The target is a bacterial protein containing a polymerase beta nucleotidyltransferase domain. Its site is a mostly helical surface that mixes aromatic, aliphatic and charged side chains.

Target sequence: MSASSREILAELKALLAHRFGEEVQQVMLFGSQSQGTATEDFDYDILVVLQHEYDWRKEKQIINACYHLDLKYDILTDVKVISLNELHSPKGQQPYIVNALQKGMSV

The starting binder is a nanobody: QVQLVESGGGLVQAGGSLRLSCAASGRTFSIIVTGWFRQAPGKEREFVAVVDSDEDGTDYAHSVKGRFTISRDNAKNTVYLQMNSLKPEDTAVYYCAVKAQDPWDPPKIYWGQGTQVTVSS

Here is the predicted structure of the unmutated complex.
């Protein structure tokens, strides 16, 4: 992960912590930027892990907060949100989630 | 589709002020975030200021903080950049950008064509 990528992800973690507090348990980077090998559809693939169950409004709020950084840094993020309980369910077995857990970097 | 029209640029003496406007128009859309960027000759485009649609956050490049203010008028679908205490290094083409949601498509970033700001010493 490059120095500028690390700085952007640190700012993302800080932004999410400021807006959502301890509800945000983990923010992970995975995909092409962390490995430099994939398609050019997104600059960053992001997984946000929440402590509790969430509804569609909370998910939208988290994704929209990430768009703040998309615009600020002229980047494209692909953001998925999952709860701790969902990680232990079939939803946690989706390829996107499995890739993040196996190949991603936590910030 | 969203169309963005910037206005308010021009020539101003150092220490002066300008107010830029970014008017968004087009088909039905939801604006999520609006920002201002600038590009001086021979330099990369750089971030200036951003405001969320929910009024939760504004952010500024450190080089303009305290001098520039971003604000929005939701009734007019317009975002403003008030630029005070202008310096020659603020000379650039200023671009407006939005991340906006069309009901049928993922959110996209739309860019304006830019407005020139020139600050003479």
């Amino acid at each position: 992960m490059s120095a500028s990528s690390r700085e952007i992800l640190a700012e993302l973690k800080a932004l999410l912590a400021h807006r959502f507090g301890e509800e945000v348990q983990q923010v992970m980077l995975f995909g092409s930027q962390s490995q430099g090998t994939a398609t050019e559809d997104f600059d960053y693939d992001i997984l946000v892990v929440l402590q509790h169950e969430y509804d569609w409004r909370k998910e939208k709020q988290i994704i929209n907060a990430c768009y703040h950084l998309d615009l600020k840094y002229d980047i494209l993020t692909d953001v998925k949100v999952i709860s701790l309980n969902e990680l232990h369910s079939p939803k946690g077995q989706q390829p996107y989630i499995v890739n993040a857990l196996q190949k991603g970097m936590s910030v | 589709q969203v169309q963005l029209v910037e206005s308010g640029g021009g020539l101003v003496q150092a220490g002066g002020s300008l107010r830029l406007s970014c008017a968004a128009s087009g088909r039905t859309f939801s604006i999520i975030v609006t920002g201002w960027f600038r590009q001086a000759p021979g330099k990369e485009r750089e971030f200036v200021a951003v405001v969320d649609s929910d009024e939760d956050g504004t952010d500024y490049a450190h080089s303009v903080k305290g001098r520039f203010t971003i604000s929005r008028d939701n009734a007019k679908n317009t975002v403003y950049l008030q630029m005070n205490s202008l310096k020659p290094e603020d000379t650039a083409v200023y671009y407006c950008a939005v991340k906006a949601q069309d009901p049928w498509d993922p959110p996209k970033i739309y860019w304006g064509q830019g407005t020139q700001v020139t600050v003479s010493s």

Numbering runs sequentially along each chain, without an antibody scheme. Every structure and outcome here is a prediction, with no binding experiment behind it.

## Round 1

What happens with D52→N in the binder's CDR2? The design ranks lower than the start. D52 forms a salt bridge with target R19 and a hydrogen bond to H68. The variant cannot be placed reliably, but neutral asparagine would forfeit that bridge.

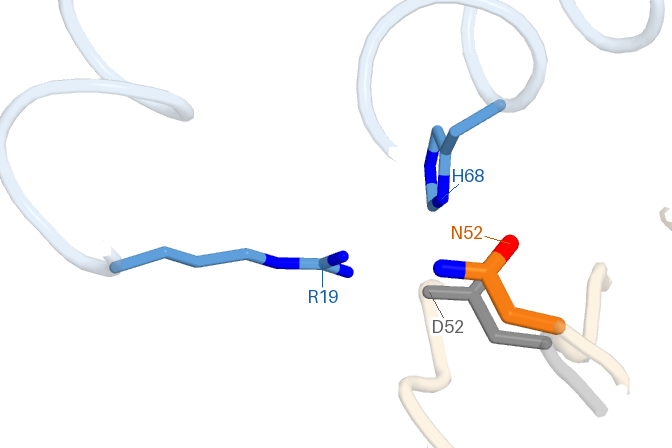
D52→N beside target R19 and H68, with the old side chain gray, the new one orange and target residues blue. Throughout, dashed lines are the polar contacts of just the one model drawn; a bond that most other predictions lack is treated as absent in the text.

## Round 2

How does I109→L in CDR3 fare? It is predicted to diminish binding. Binder I109 only grazes target D70, L71, I75 and L76, and the variant's position is uncertain, so the contacts leave this unexplained.

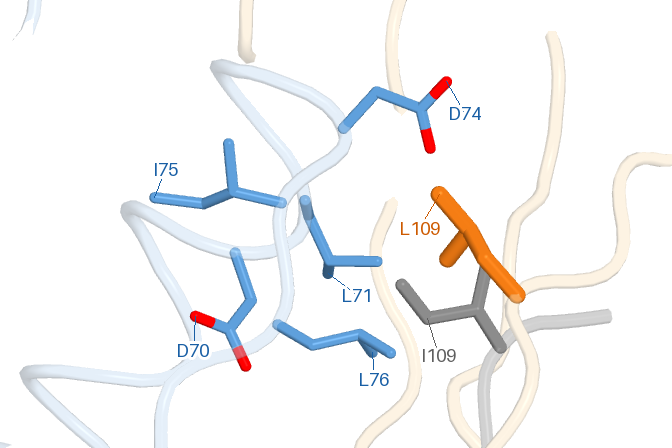
I109→L near target D70, L71, I75 and L76.

## Round 3

What if D52→G removes that side chain altogether? This ranks lower. No dependable complex emerges; glycine has no side chain to offer target R19 or H68, and may also loosen the loop.

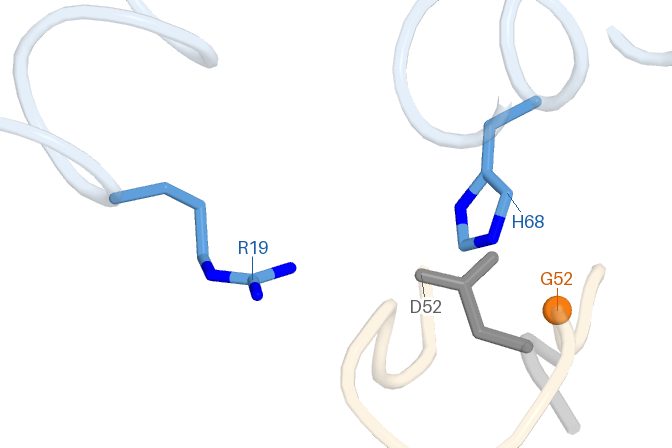
D52→G with target R19 and H68.

## Round 4

What does V33→P/G35→K/D59→N do? It ranks far lower, with no clear binding arrangement. In the start, binder V33 rests against target Y67, H68 and L71, while G35 skims L71. Binder D59 pairs with target K72, though near the like-charged E11. Crowding by lysine or a lost salt bridge could contribute, but neither is isolated.

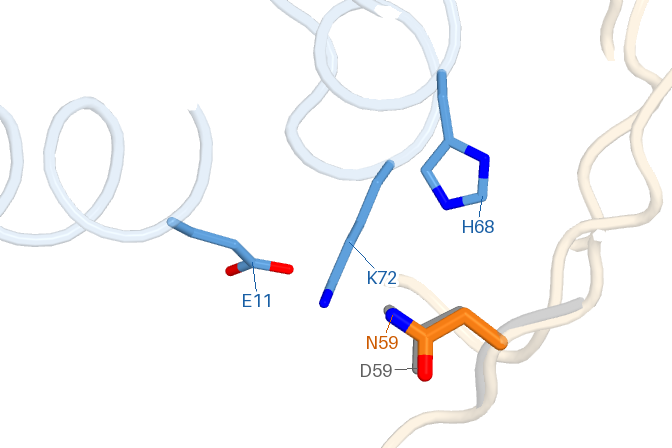
D59→N laid onto the earlier pose, near target E11, H68 and K72.

## Round 5

How does the site take I109→W? Predicted binding diminishes sharply, and the binder's placement is unresolved. Tryptophan may be too bulky for the space by target L71 and L76, although the leucine result suggests that shape matters too.

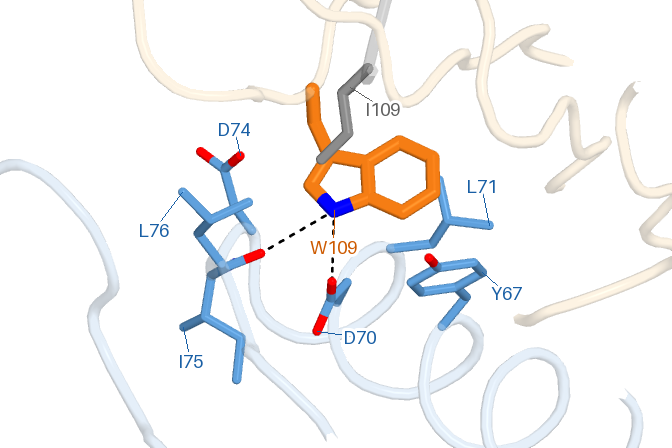
I109→W among target Y67, L71, D74 and L76.

## Round 6

What follows from P107→N in CDR3? The variant ranks lower. Binder P107 lies against target Y67, a common pairing of proline with an aromatic ring. The new geometry is uncertain, but asparagine plausibly sacrifices both nonpolar contact and loop stiffness.

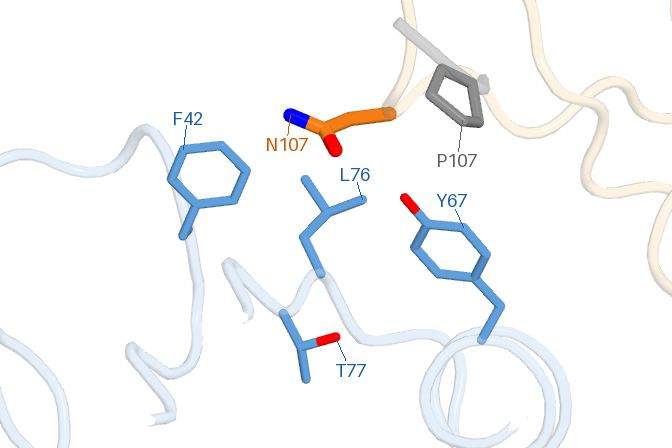
P107→N laid onto the earlier pose, near target F42, Y67 and L76.

## Round 7

Where does V33→P/D52→N/I109→T land? About level with the start, which remains the running best. Binder P33 keeps target Y67 and H68 but trades L71 for N64. N52 only brushes target R19 and H68, as T109 does L71.

Elsewhere, binder I32 leaves target N64 and Y67, while I31 meets target K60 and makes a backbone hydrogen bond to N64. Binder D54 takes over the salt bridge to R19, which may explain why losing D52 is tolerated here.

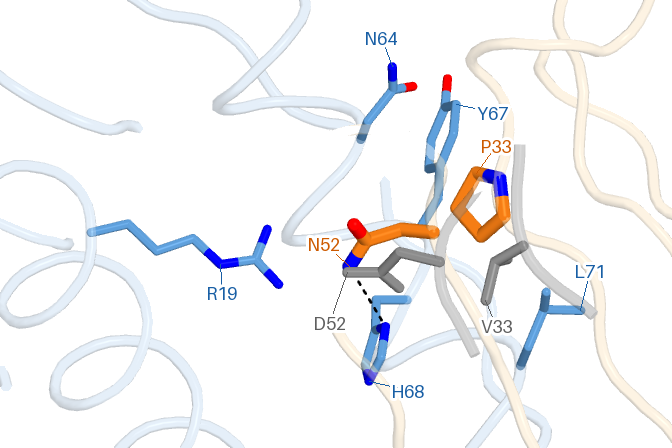
V33→P/D52→N with target R19, N64, Y67, H68 and L71.

## Round 8

What is the effect of T34→M in CDR1? The ranking hardly moves, and the mutation is not kept. Either side chain has only glancing contact with target L71, so this position probably contributes little.

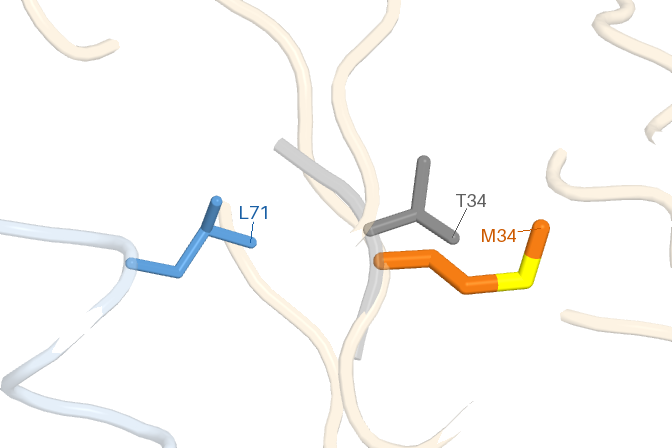
T34→M beside target L71.

## Round 9

What comes of K99→L in CDR3? It is predicted to boost binding and becomes the running best. Binder K99 lies against target Y67 and D70, forming a salt bridge with the latter. Leucine keeps both neighbors without the bridge. A likely reading is that a nonpolar side chain suits this spot, where stripping water from lysine may cost more than the ion pair repays.

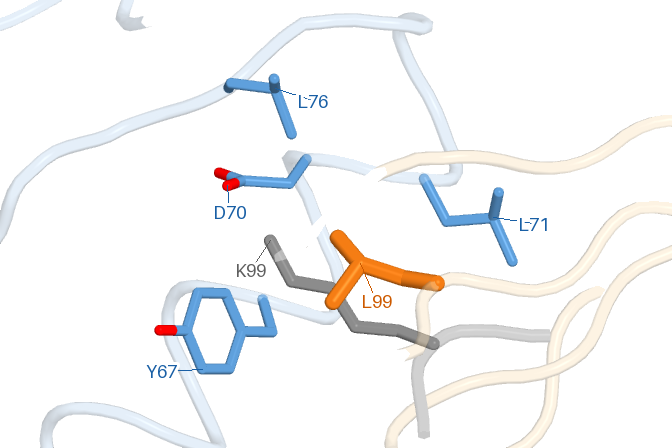
K99→L with target Y67, D70, L71 and L76.

## Round 10

With leucine carried forward, how does S53→T/L99→F/P107→T compare? It ranks far lower and yields no trustworthy complex. Binder S53 has no lasting target contact, whereas L99 and P107 both meet target Y67. Disturbed packing around that ring is one possible cause.

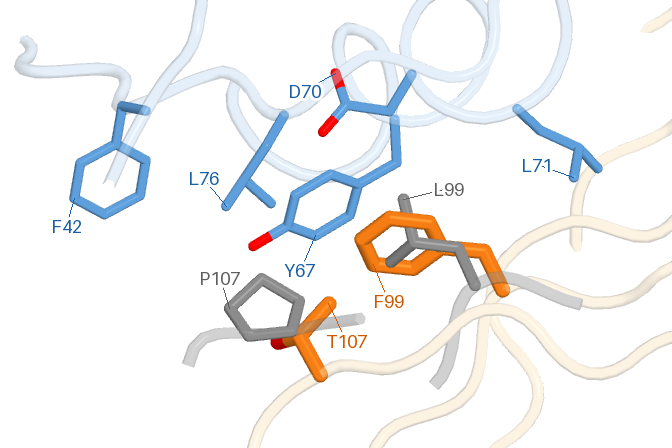
L99→F/P107→T around target F42, Y67 and D70.

## Round 11

What about I109→T alone? It ranks below the running best, in which binder I109 now sits against target L71, D74 and L76. Threonine retains just a light touch on L71, and binder L99 loses target D70. The smaller, more polar side chain seems to underfill this patch.

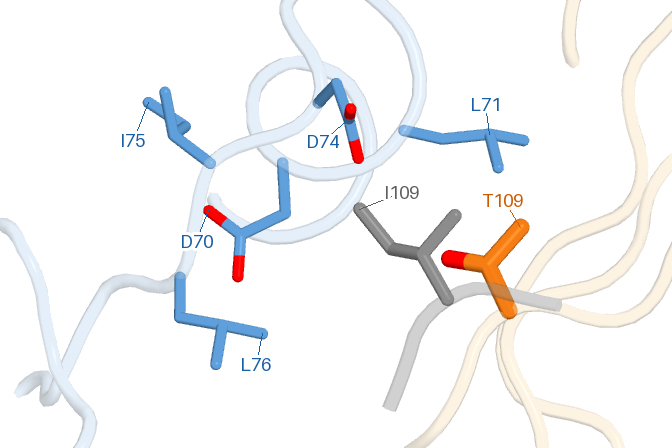
I109→T near target D70, L71, D74 and L76.

## Round 12

How does I32→Y/V51→M/Q101→R turn out? It ranks higher, and all three mutations enter the running best. Binder Y32 meets target N64 and Y67, just as isoleucine does, while positions 51 and 101 make no consistent target contact before or after. Tyrosine might cover that surface more fully, but the contacts do not reveal which mutation helps.

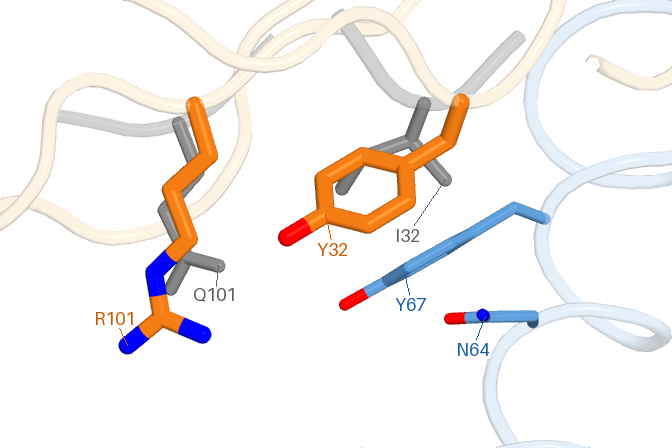
I32→Y/Q101→R with target N64 and Y67.

## Round 13

What does V33→P/P107→F/I109→T bring? Predicted binding is greatly diminished, and no reliable arrangement appears. The replaced binder residues together cover target Y67, H68, L71, D74 and L76. I109→T probably contributes, given round 11, but the other mutations' shares are unknown.

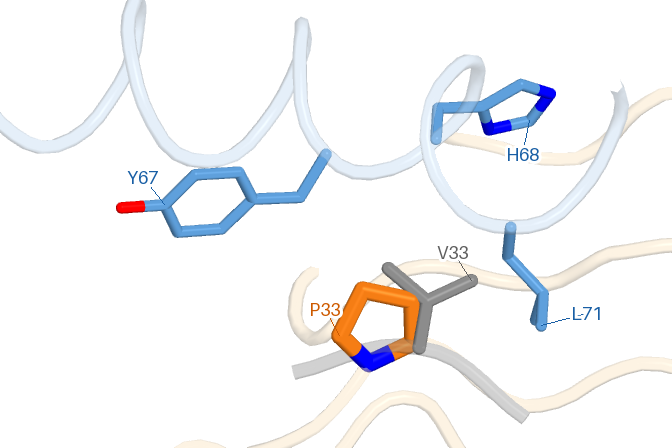
V33→P beside target Y67, H68 and L71.

## Round 14

How does CDR1 respond to Y32→S/V33→I/T34→S? The design ranks far lower. Binder S32 scarcely reaches target N64 and Y67, while I33 and S34 preserve their predecessors' contacts. Binder R101 now leans on and hydrogen-bonds to Y67, P107 shifts from Y67 to target F42, and binder W111 loses target D74. Reduced cover at position 32 may matter, as may these wider shifts.

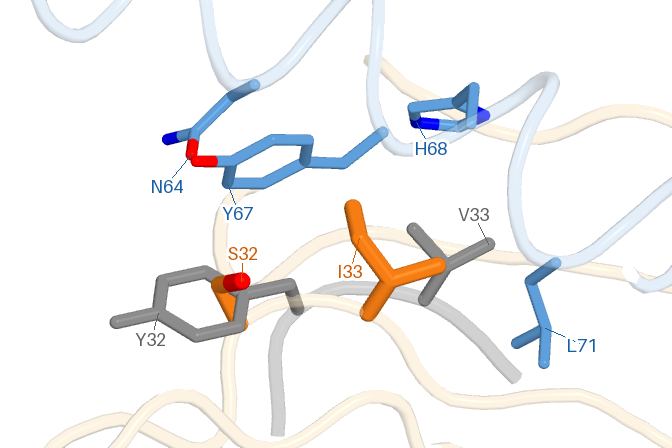
Y32→S/V33→I with target N64, Y67, H68 and L71.

## Round 15

Where does Y32→E/D52→L/L99→F rank? Far below the running best, with its placement in doubt. Leucine cannot reproduce binder D52's polar bonds to target R19 and H68. Glutamate would bring charge to the packing at target N64 and Y67, and phenylalanine might crowd Y67 and D70. Any of these could be responsible.

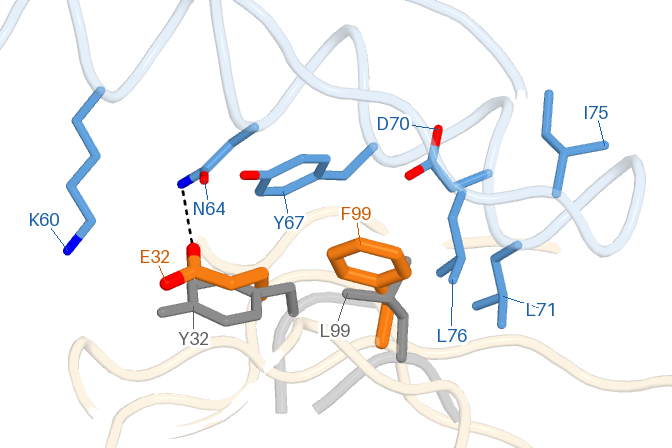
Y32→E/L99→F near target N64, Y67 and D70.

## Round 16

What results from Y32→K/V33→Y/G57→R? The combination is predicted to diminish binding greatly. Binder K32 keeps target Y67 but loses N64. Y33 gives up target L71, gaining hydrogen bonds to R19 and the backbone of N64. Where binder G57 only skims target R19 and H68, arginine presses against R19, bringing positive charges together.

Binder D52 also loses target H68, and I109 loses L76, although binder D59 gains H68 and R101 gains Y67. Repulsion and displaced contacts appear to outweigh the new bonds.

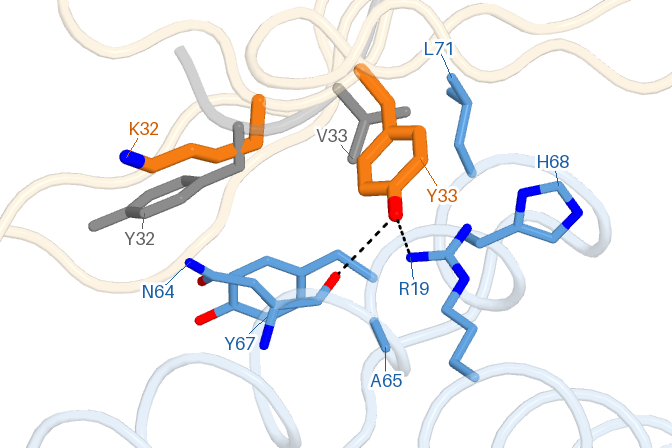
Y32→K/V33→Y among target R19, N64, Y67, H68 and L71.

## What the target wants

The best design comes from round 12. It carries I32→Y/V51→M/K99→L/Q101→R and ranks far higher than the start, with moderate confidence in its predicted interface.

Its sequence: QVQLVESGGGLVQAGGSLRLSCAASGRTFSIYVTGWFRQAPGKEREFVAVMDSDEDGTDYAHSVKGRFTISRDNAKNTVYLQMNSLKPEDTAVYYCAVLARDPWDPPKIYWGQGTQVTVSS

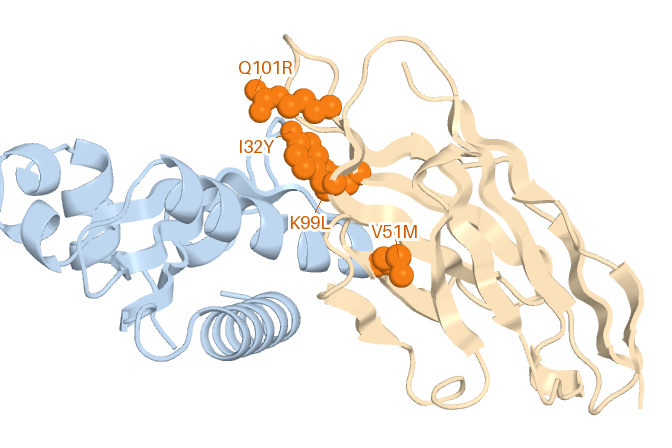
The whole complex, with the target pale blue, the binder pale orange and side chains that differ from the start as orange spheres.

The predictions favor closely fitted, largely nonpolar cover over target Y67 and L71. Binder Y32, V33, L99 and P107 surround Y67, while V33, F37, V50 and I109 meet L71. The clearest gain is leucine over lysine at binder position 99. Single mutations also support proline at 107 and isoleucine at 109, whereas the case for a large side chain at 32 and valine at 33 rests on combined mutations.

Around that center, the favored design matches charges: binder D52 with target R19, binder D59 with target K72, and binder R45 with target D74. D52 also hydrogen-bonds to target H68, and framework F47 and W111 rest against target K72 and D74, respectively.

The predictions disfavor leaving target R19 without an acidic partner, and replacing binder I109 with leucine, threonine or tryptophan. Phenylalanine at binder position 99, arginine at 57, and serine or a charged residue at 32 appear only in combinations that rank far lower, so they deserve caution even though their individual effects are unknown.